Side-chain changes in a minibinder against a Myxococcia Rieske domain

The binder covers a surface of short strands and adjoining loops on its target, a Rieske domain-containing protein from Myxococcia. This surface mixes histidines, nonpolar side chains, charged groups and exposed backbone. All structures and binding effects described here come from computation, and none from measurement.

Target sequence: MAEKRTEALRWVEIPIALPPSGRTETFSLGDLELLLCNASGTPYIVRDECPHVRTSMKGGVIRGTILECPLHGGLMDLRDGSPKGMPIRSSGTCFRVRAQGDRWQVGLPL

Starting binder, 93 residues: PNFPPNPAGLTIEEIADLIDAMSDGEKEEFFEYVYALADRALAEGRYEDKIRYLLIMRYINYFIVLGFSREEIIRMLREELRQMLEELRRARQ

Predicted structure:
């Protein structure tokens, strides 16, 4: 039986604007390389590392909540990082996003 | 399976005809076959071939995973091909 995990988060302002719908943009927080994705007005943040070959996924196509890695066309669900299409077979890392006034924040583990 | 030796030479409609006739297992095998061709094309600097192999892999995932119809996929891939070839031409200038 899977145990639900609760973690305290530190909320950090995202230093870039949300890209246009259907687009992605990279940014860094310290050593953490991240991808900000706009799926029909909803922001998602994942580690900018394709679960298949650990390359950047910047410029990947977004269809619904599914990000397509631009290198081999693997599909990943932006909501939870789950693998959805070949050749991605393991999960990516997703981060929580929240609105704070007219800006966005990403929740990082402490 | 008896896969075409040069799938980069197929039109999008020919790709669709080929893939639509395959079982789900054959589609997965064809994906792996084309994956190897895409990696080889990239390593050899054959970028237009790489783009065409990527479209084949996209057709399979769009059909199996995302559930798009043949006509939806053909429309999307035509637009993606046009865009990627234009970007490739600009990068070569």
């Amino acid at each position: 039986m899977a145990e639900k995990r609760t973690e305290a988060l530190r909320w950090v302002e995202i230093p870039i604007a949300l890209p246009p719908s259907g687009r992605t943009e990279t940014f860094s927080l310290g050593d953490l390389e991240l991808l900000l994705c706009n799926a029909s007005g909803t922001p998602y943040i994942v580690r900018d590392e394709c679960p298949h070959v650990r390359t950047s996924m910047k410029g990947g196509v977004i269809r619904g909540t599914i990000l397509e890695c631009p290198l081999h066309g693997g599909l990943m669900d932006l909501r939870d990082g789950s693998p959805k299409g070949m050749p991605i077979r393991s999960s990516g890392t997703c981060f929580r996003v929240r609105a704070q006034g007219d800006r966005w924040q990403v929740g990082l583990p402490l | 399976p008896n896969f075409p030796p040069n799938p980069a030479g197929l039109t999008i409609e020919e790709i669709a005809d080929l893939i639509d006739a395959m079982s789900d297992g054959e589609k997965e095998e064809f994906f792996e076959y084309v994956y190897a061709l895409a990696d080889r094309a990239l390593a050899e600097g054959r970028y237009e071939d790489k783009i065409r192999y990527l479209l084949i892999m996209r057709y399979i995932n769009y059909f199996i995973v995302l559930g798009f119809s043949r006509e939806e996929i053909i429309r999307m891939l035509r637009e993606e091909l046009r865009q990627m070839l234009e970007e490739l031409r600009r990068a070569r200038q």

In the starting model, binder helix 2 lies across target H52, H72, M86 and P87. Helix 3 runs from target L71 and H72, past G73 and L75, to R63, I66 and E68, and helix 4 also reaches target R63. Each step mutates the parent, meaning the best design up to that point, and is judged against it. Mutated positions always belong to the binder.

Step 1. The mutation F to L at position 68 is predicted to destabilize the complex. Binder F68 sits in a loop and only grazes target R63, while the smaller leucine makes no lasting contact. The hydrogen bond from binder D39 to target H72 also disappears, although the local contacts do not explain that distant change. The parent is retained.

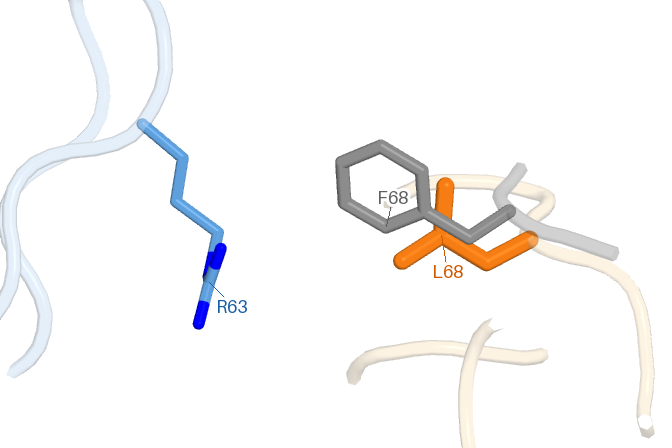
F to L at position 68 near target R63, with the old side chain gray, the new one orange and target residues blue. Here and below, any dashes link polar atoms that lie close in one sampled model; the text goes by what most predictions agree on, which may be fewer bonds.

Step 2. With N to Y at position 61, predicted binding is greatly diminished. In helix 3 of the parent, N61 hydrogen-bonds to the backbone of target G73 and M86 and rests against L75 and G85. The variant cannot be placed reliably on the target. A tyrosine ring is probably too large for a site where a compact amide reaches the backbone, and the mutation is dropped.

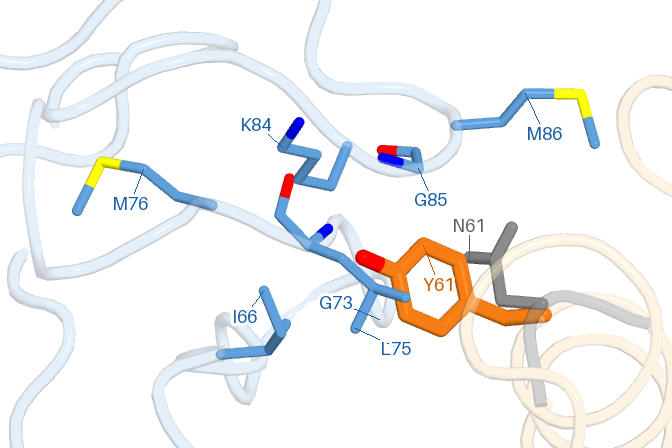
N to Y at position 61, with the variant laid onto the parent's pose among target residues including G73, L75, G85 and M86.

Step 3. The variant with L to P at position 66 is expected to bind far less tightly than the parent. Binder L66, in helix 3, nestles against target R63, I66 and L75, and no dependable pose emerges for the variant. Proline removes much of that nonpolar reach and lacks the backbone NH used in helical hydrogen bonding, so both packing and helix shape may suffer. Leucine stays.

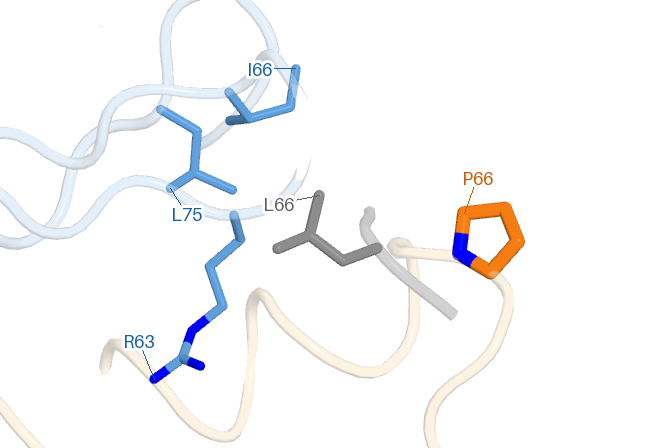
L to P at position 66, with the variant laid onto the parent's pose beside target R63, I66 and L75.

Step 4. Adding D to A at position 39, L to Y at position 54 and M to L at position 57 should make binding weaker. All three original residues meet target H72: D39 by a hydrogen bond from helix 2, and L54 and M57 by packing from helix 3. Afterward A39 and L57 have no steady contact, and Y54 only brushes target E68, H72 and G73. Binder K50 also loses its bond to the target L71 backbone, and binder M76 and E80 let go of target R63. Loosening around H72 is a plausible cause, but no single mutation can be blamed. None is kept.

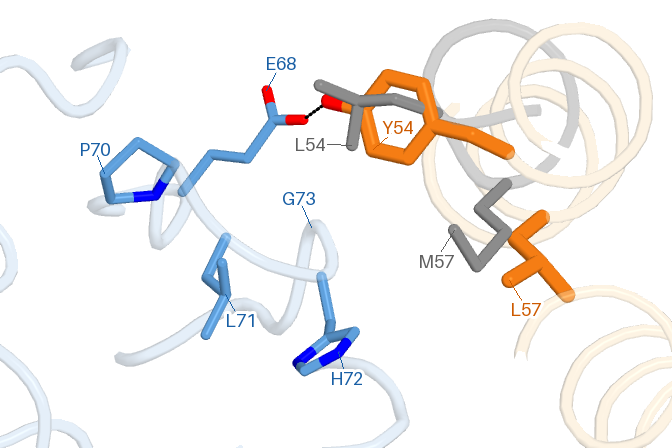
L to Y at position 54 and M to L at position 57, with target E68, P70, L71, H72 and G73.

Step 5. Next to the parent, the variant with E to F at position 32 is predicted to bind far better. The glutamate, in helix 2, makes only glancing contact with target R89, whereas phenylalanine lies against target M86 and P87. The gain may come from covering this nonpolar patch, from removing a poorly paired charge beside it, or from both. This variant becomes the parent.

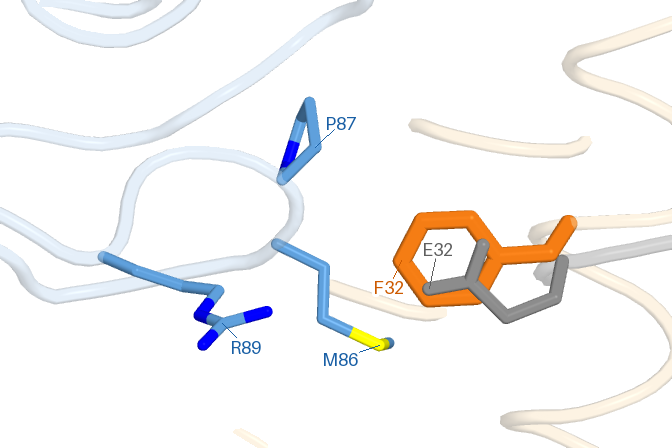
E to F at position 32, with target M86, P87 and R89.

Step 6. Together, K to V at position 50, N to H at position 61 and M to T at position 76 strongly destabilize the modelled complex. In the parent, K50 of helix 3 hydrogen-bonds to the backbone of target P70 and L71, N61 bonds to that of G73 and M86, and binder M76 of helix 4 leans on target R63. The variant has no trustworthy pose. A ring at position 61 recalls step 2, but the three effects cannot be separated, and the set is discarded.

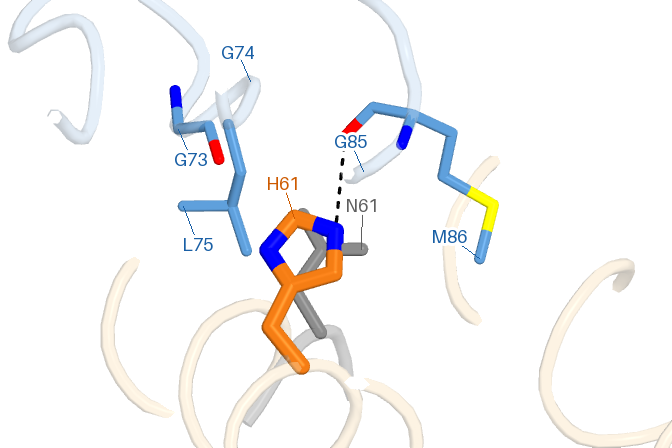
N to H at position 61, with target G73, G74, L75, G85 and M86.

Step 7. For the mutant with L to N at position 66, computed binding is sharply reduced. Leucine contacts target L75 in this parent, while asparagine holds no steady contact. Binder V65 also leaves L75, and new contacts from binder Y62 to target L75 and binder N61 to target M86 do not compensate. Taken with step 3, this suggests that the site needs a helix-friendly nonpolar side chain. The parent stands.

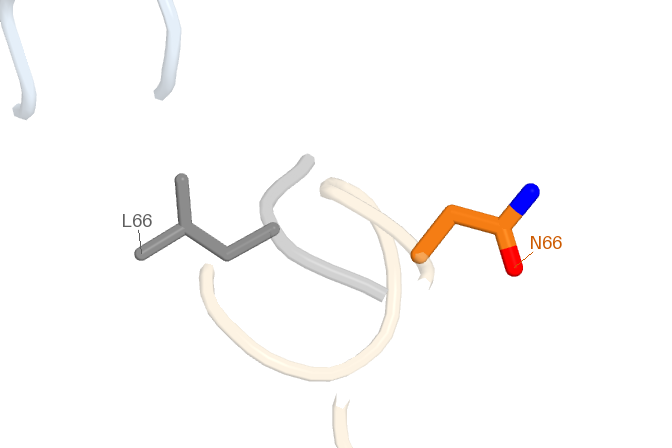
L to N at position 66, with the old binder laid onto the new pose and no target residue near enough to draw.

Step 8. The variant carrying F to W at position 31 is predicted to bind much less tightly. Tryptophan, in helix 2, still meets target M86 and P87 as phenylalanine does, but its neighbors are disturbed. Binder F32 and Y35 both lose target P87, and Y35 loses its hydrogen bond to target H52, while binder Y62 gains contact with target R63. The larger ring seems to keep its place at the expense of the rest of the helix. It is not carried forward.

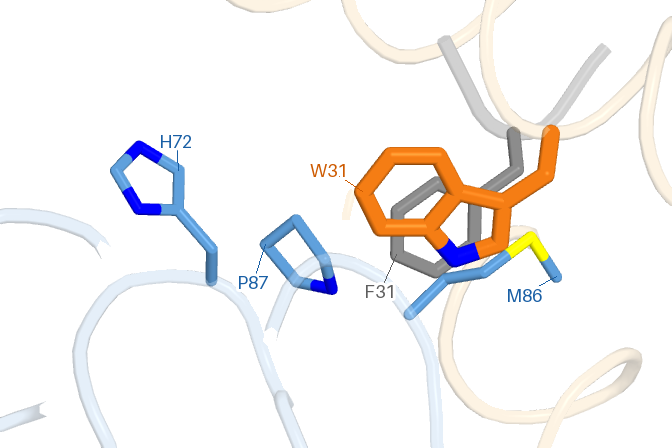
F to W at position 31, with target H72, M86 and P87.

Step 9. Combining F to W at position 31, Y to T at position 35 and I to L at position 60 should make binding far weaker. W31 again touches target M86 and P87, and binder F32 again loses P87. Y35, in helix 2, spans target H52, H72 and P87, but the short threonine reaches only H72. Position 60, in helix 3, gives up a marginal contact with target M86. Binder Y62 shifts from target E68 toward R63, and binder R58 comes near that like-charged arginine. Tryptophan alone gives a large predicted loss, so the cost of the other two mutations is unknown. All three are dropped.

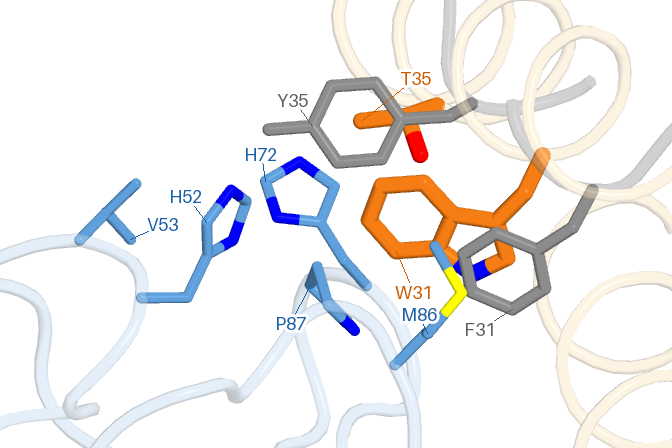
F to W at position 31 and Y to T at position 35, with target H52, V53, H72, M86 and P87.

Step 10. Compared with the parent, the variant with F to M at position 31 binds far worse in the prediction. Methionine keeps target M86 but misses P87, which binder F32 also loses. Farther off, binder Y62 stops packing against target E68, while binder L66 and F68 gain target I66 and R63, respectively. Since both a larger ring and a flexible chain fare poorly, the shape of phenylalanine appears to matter. F31 remains.

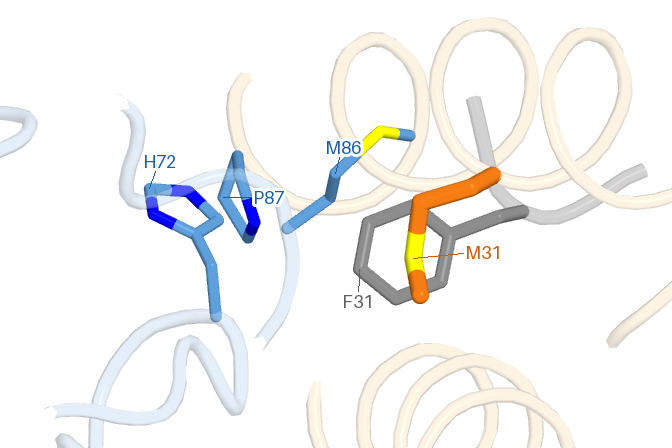
F to M at position 31, with target H72, M86 and P87.

Step 11. The mutation Y to M at position 35 is predicted to stabilize the complex. Methionine preserves the packing against target H52, H72 and P87 while giving up the hydrogen bond to H52, which therefore appears dispensable. The contacts alone do not explain the gain, though a flexible nonpolar chain may settle more easily among these three rings. This variant is the new parent.

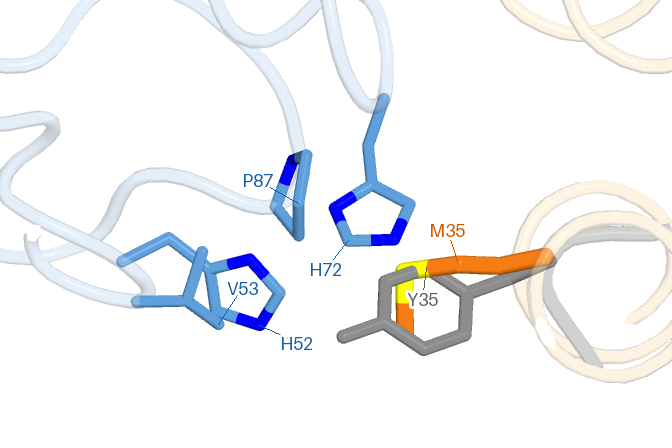
Y to M at position 35, with target H52, V53, H72 and P87.

Step 12. With K to Q at position 50, predicted binding is essentially preserved. Lysine hydrogen-bonds to the backbone of target P70 and L71 and lies along L71, whereas glutamine only skims L71. Those bonds may be worth little because water competes for them at the edge of the interface. With no clear gain, the parent is kept.

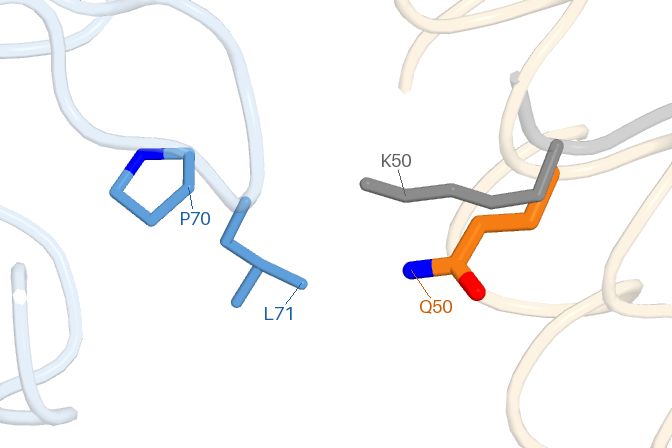
K to Q at position 50, with target P70 and L71.

Step 13. The variant with E to A at position 79 is expected to bind about as tightly as the parent. Neither side chain at this helix 4 position has a persistent contact with the target, which fits the neutral result. The mutation is not adopted.

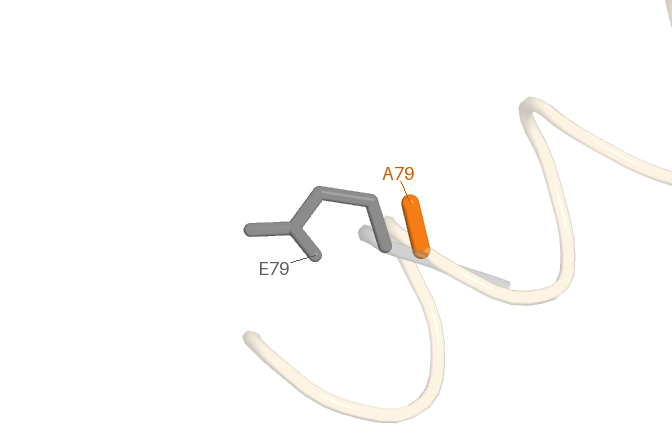
E to A at position 79, with no target residue near enough to draw.

Step 14. Introducing D to S at position 39 should make binding weaker. Aspartate both hydrogen-bonds to target H72 and sits against it, while serine scarcely reaches it. A carboxylate is a good partner for a histidine NH, and the shorter, neutral serine apparently cannot stand in. The result agrees with step 4, where alanine is one of three mutations. D39 is retained.

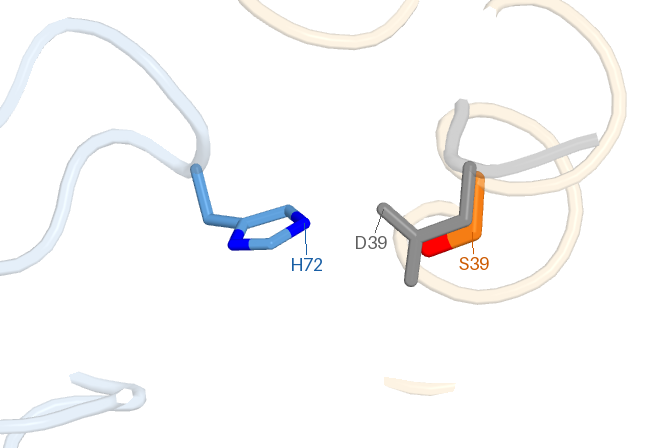
D to S at position 39, with target H72.

Step 15. Relative to the parent, the variant with F to L at position 31 is predicted to bind worse. Like methionine, leucine holds target M86 but not P87, and the distant shifts of binder Y62, L66 and F68 seen in step 10 recur. Binder K50 also loses its bond to target P70. Nonpolar character alone seems insufficient, and phenylalanine stays.

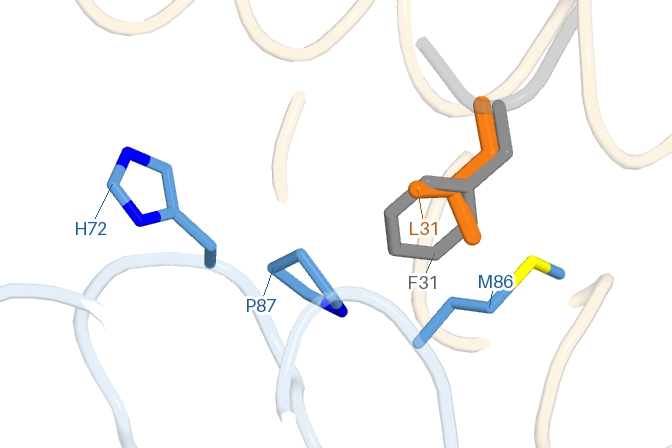
F to L at position 31, with target H72, M86 and P87.

Step 16. The mutation V to E at position 65 leaves the computed stability of the complex about unchanged. Valine, in helix 3, touches target L75, and glutamate instead lies against target G85. Binder Y62 trades its packing on target E68 for R63, which binder F68 also meets. Position 65 may be exposed enough to accept a charge, unlike the demanding position 66 beside it. The parent remains.

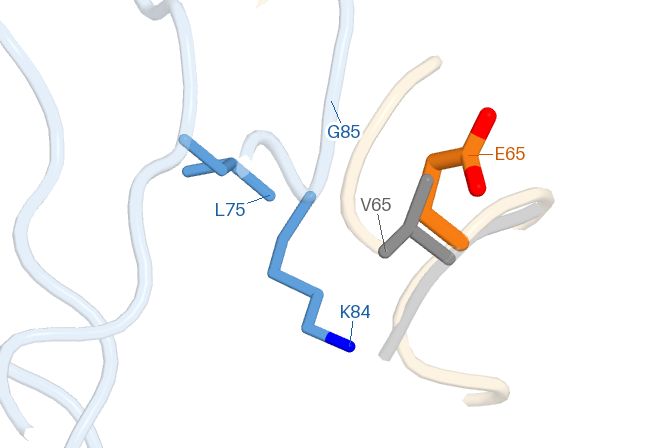
V to E at position 65, with target L75, K84 and G85.

Step 17. For the mutant with G to E at position 25, K to Q at position 50 and Y to R at position 62, predicted binding is enhanced. Position 25, in helix 2, has no steady target contact before or after, and Q50 gives up the backbone bonds as in step 12. In helix 3, Y62 hydrogen-bonds to target R63 and E68, whereas R62 forms a salt bridge with E68 despite lying near the positive R63. Binder R58 loses its own bridge to target E68, binder E80 no longer sits near that like charge, and binder L66 and F68 gain target I66 and R63. The rearranged charges may help, as may replacing a helical glycine, but neither mutation is tested alone. All three pass into the new parent.

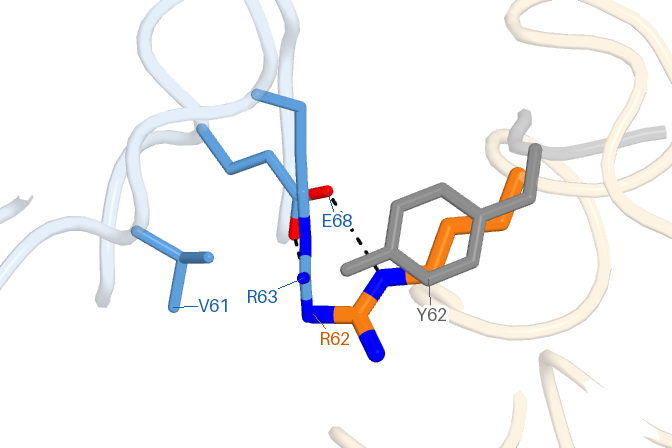
Y to R at position 62, with target V61, R63 and E68.

Step 18. The variant with L to E at position 54 is predicted to bind far less tightly. Leucine covers target P70 and H72, while glutamate contacts L71 instead. Binder D39 no longer packs against target H72, and binder M76 leaves target R63. New hydrogen bonds from binder R58 to the target P70 backbone, and from the binder L66 backbone to target R63, do not make up the loss. A charge probably suits this site poorly compared with leucine's close nonpolar fit. The mutation is dropped.

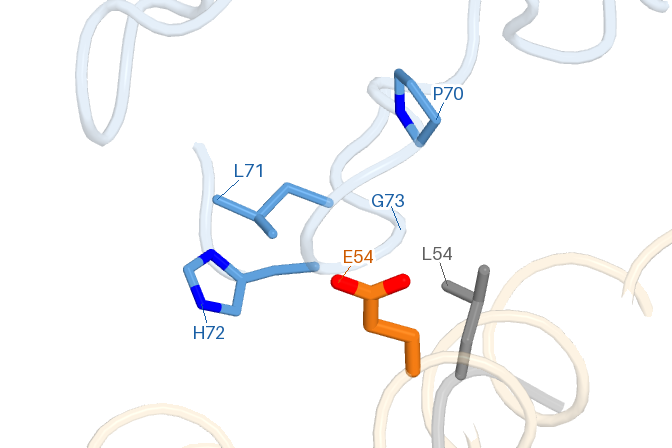
L to E at position 54, with target P70, L71, H72 and G73.

Step 19. Making the change F to L at position 32 should leave binding about the same. Phenylalanine rests on target M86 and P87, yet leucine does as well with no steady contact. The large gain in step 5 may therefore owe more to removing glutamate than to adding a ring, although the parent has changed in between. F32 is kept.

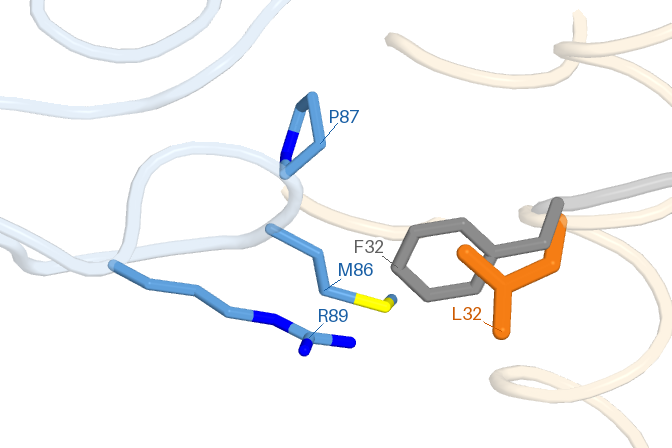
F to L at position 32, with target M86, P87 and R89.

The best design is the one from step 17. It carries G to E at position 25, E to F at position 32, Y to M at position 35, K to Q at position 50 and Y to R at position 62. It is predicted to bind far better than the starting binder, and its interface is modelled with confidence.

Final sequence: PNFPPNPAGLTIEEIADLIDAMSDEEKEEFFFYVMALADRALAEGRYEDQIRYLLIMRYINRFIVLGFSREEIIRMLREELRQMLEELRRARQ

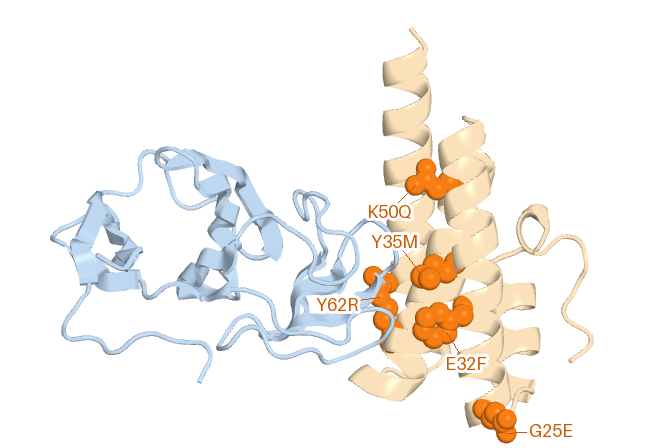
The final complex, with the target pale blue, the binder pale orange and side chains that differ from the start as orange spheres.

Against this target, the predictions favor close nonpolar packing anchored by well-placed polar groups. Over target M86 and P87, they favor phenylalanine at binder position 31 and a nonpolar residue, phenylalanine or leucine, at 32. Around target H72, they favor methionine at 35, aspartate at 39 and leucine at 54, with binder M57 alongside. The compact N61 supplies hydrogen bonds to the target backbone, and leucine at 66 covers target R63, I66 and L75. Phenylalanine is preferred to leucine at binder position 68. Arginine at 62, facing target E68, belongs to the best design, though its separate contribution is unknown. Positions 50, 65 and 79 tolerate the single mutations tried. The predictions argue against tryptophan, methionine or leucine at 31, glutamate at 32 or 54, a shortened side chain at 39, a bulky ring at 61, and proline or asparagine at 66.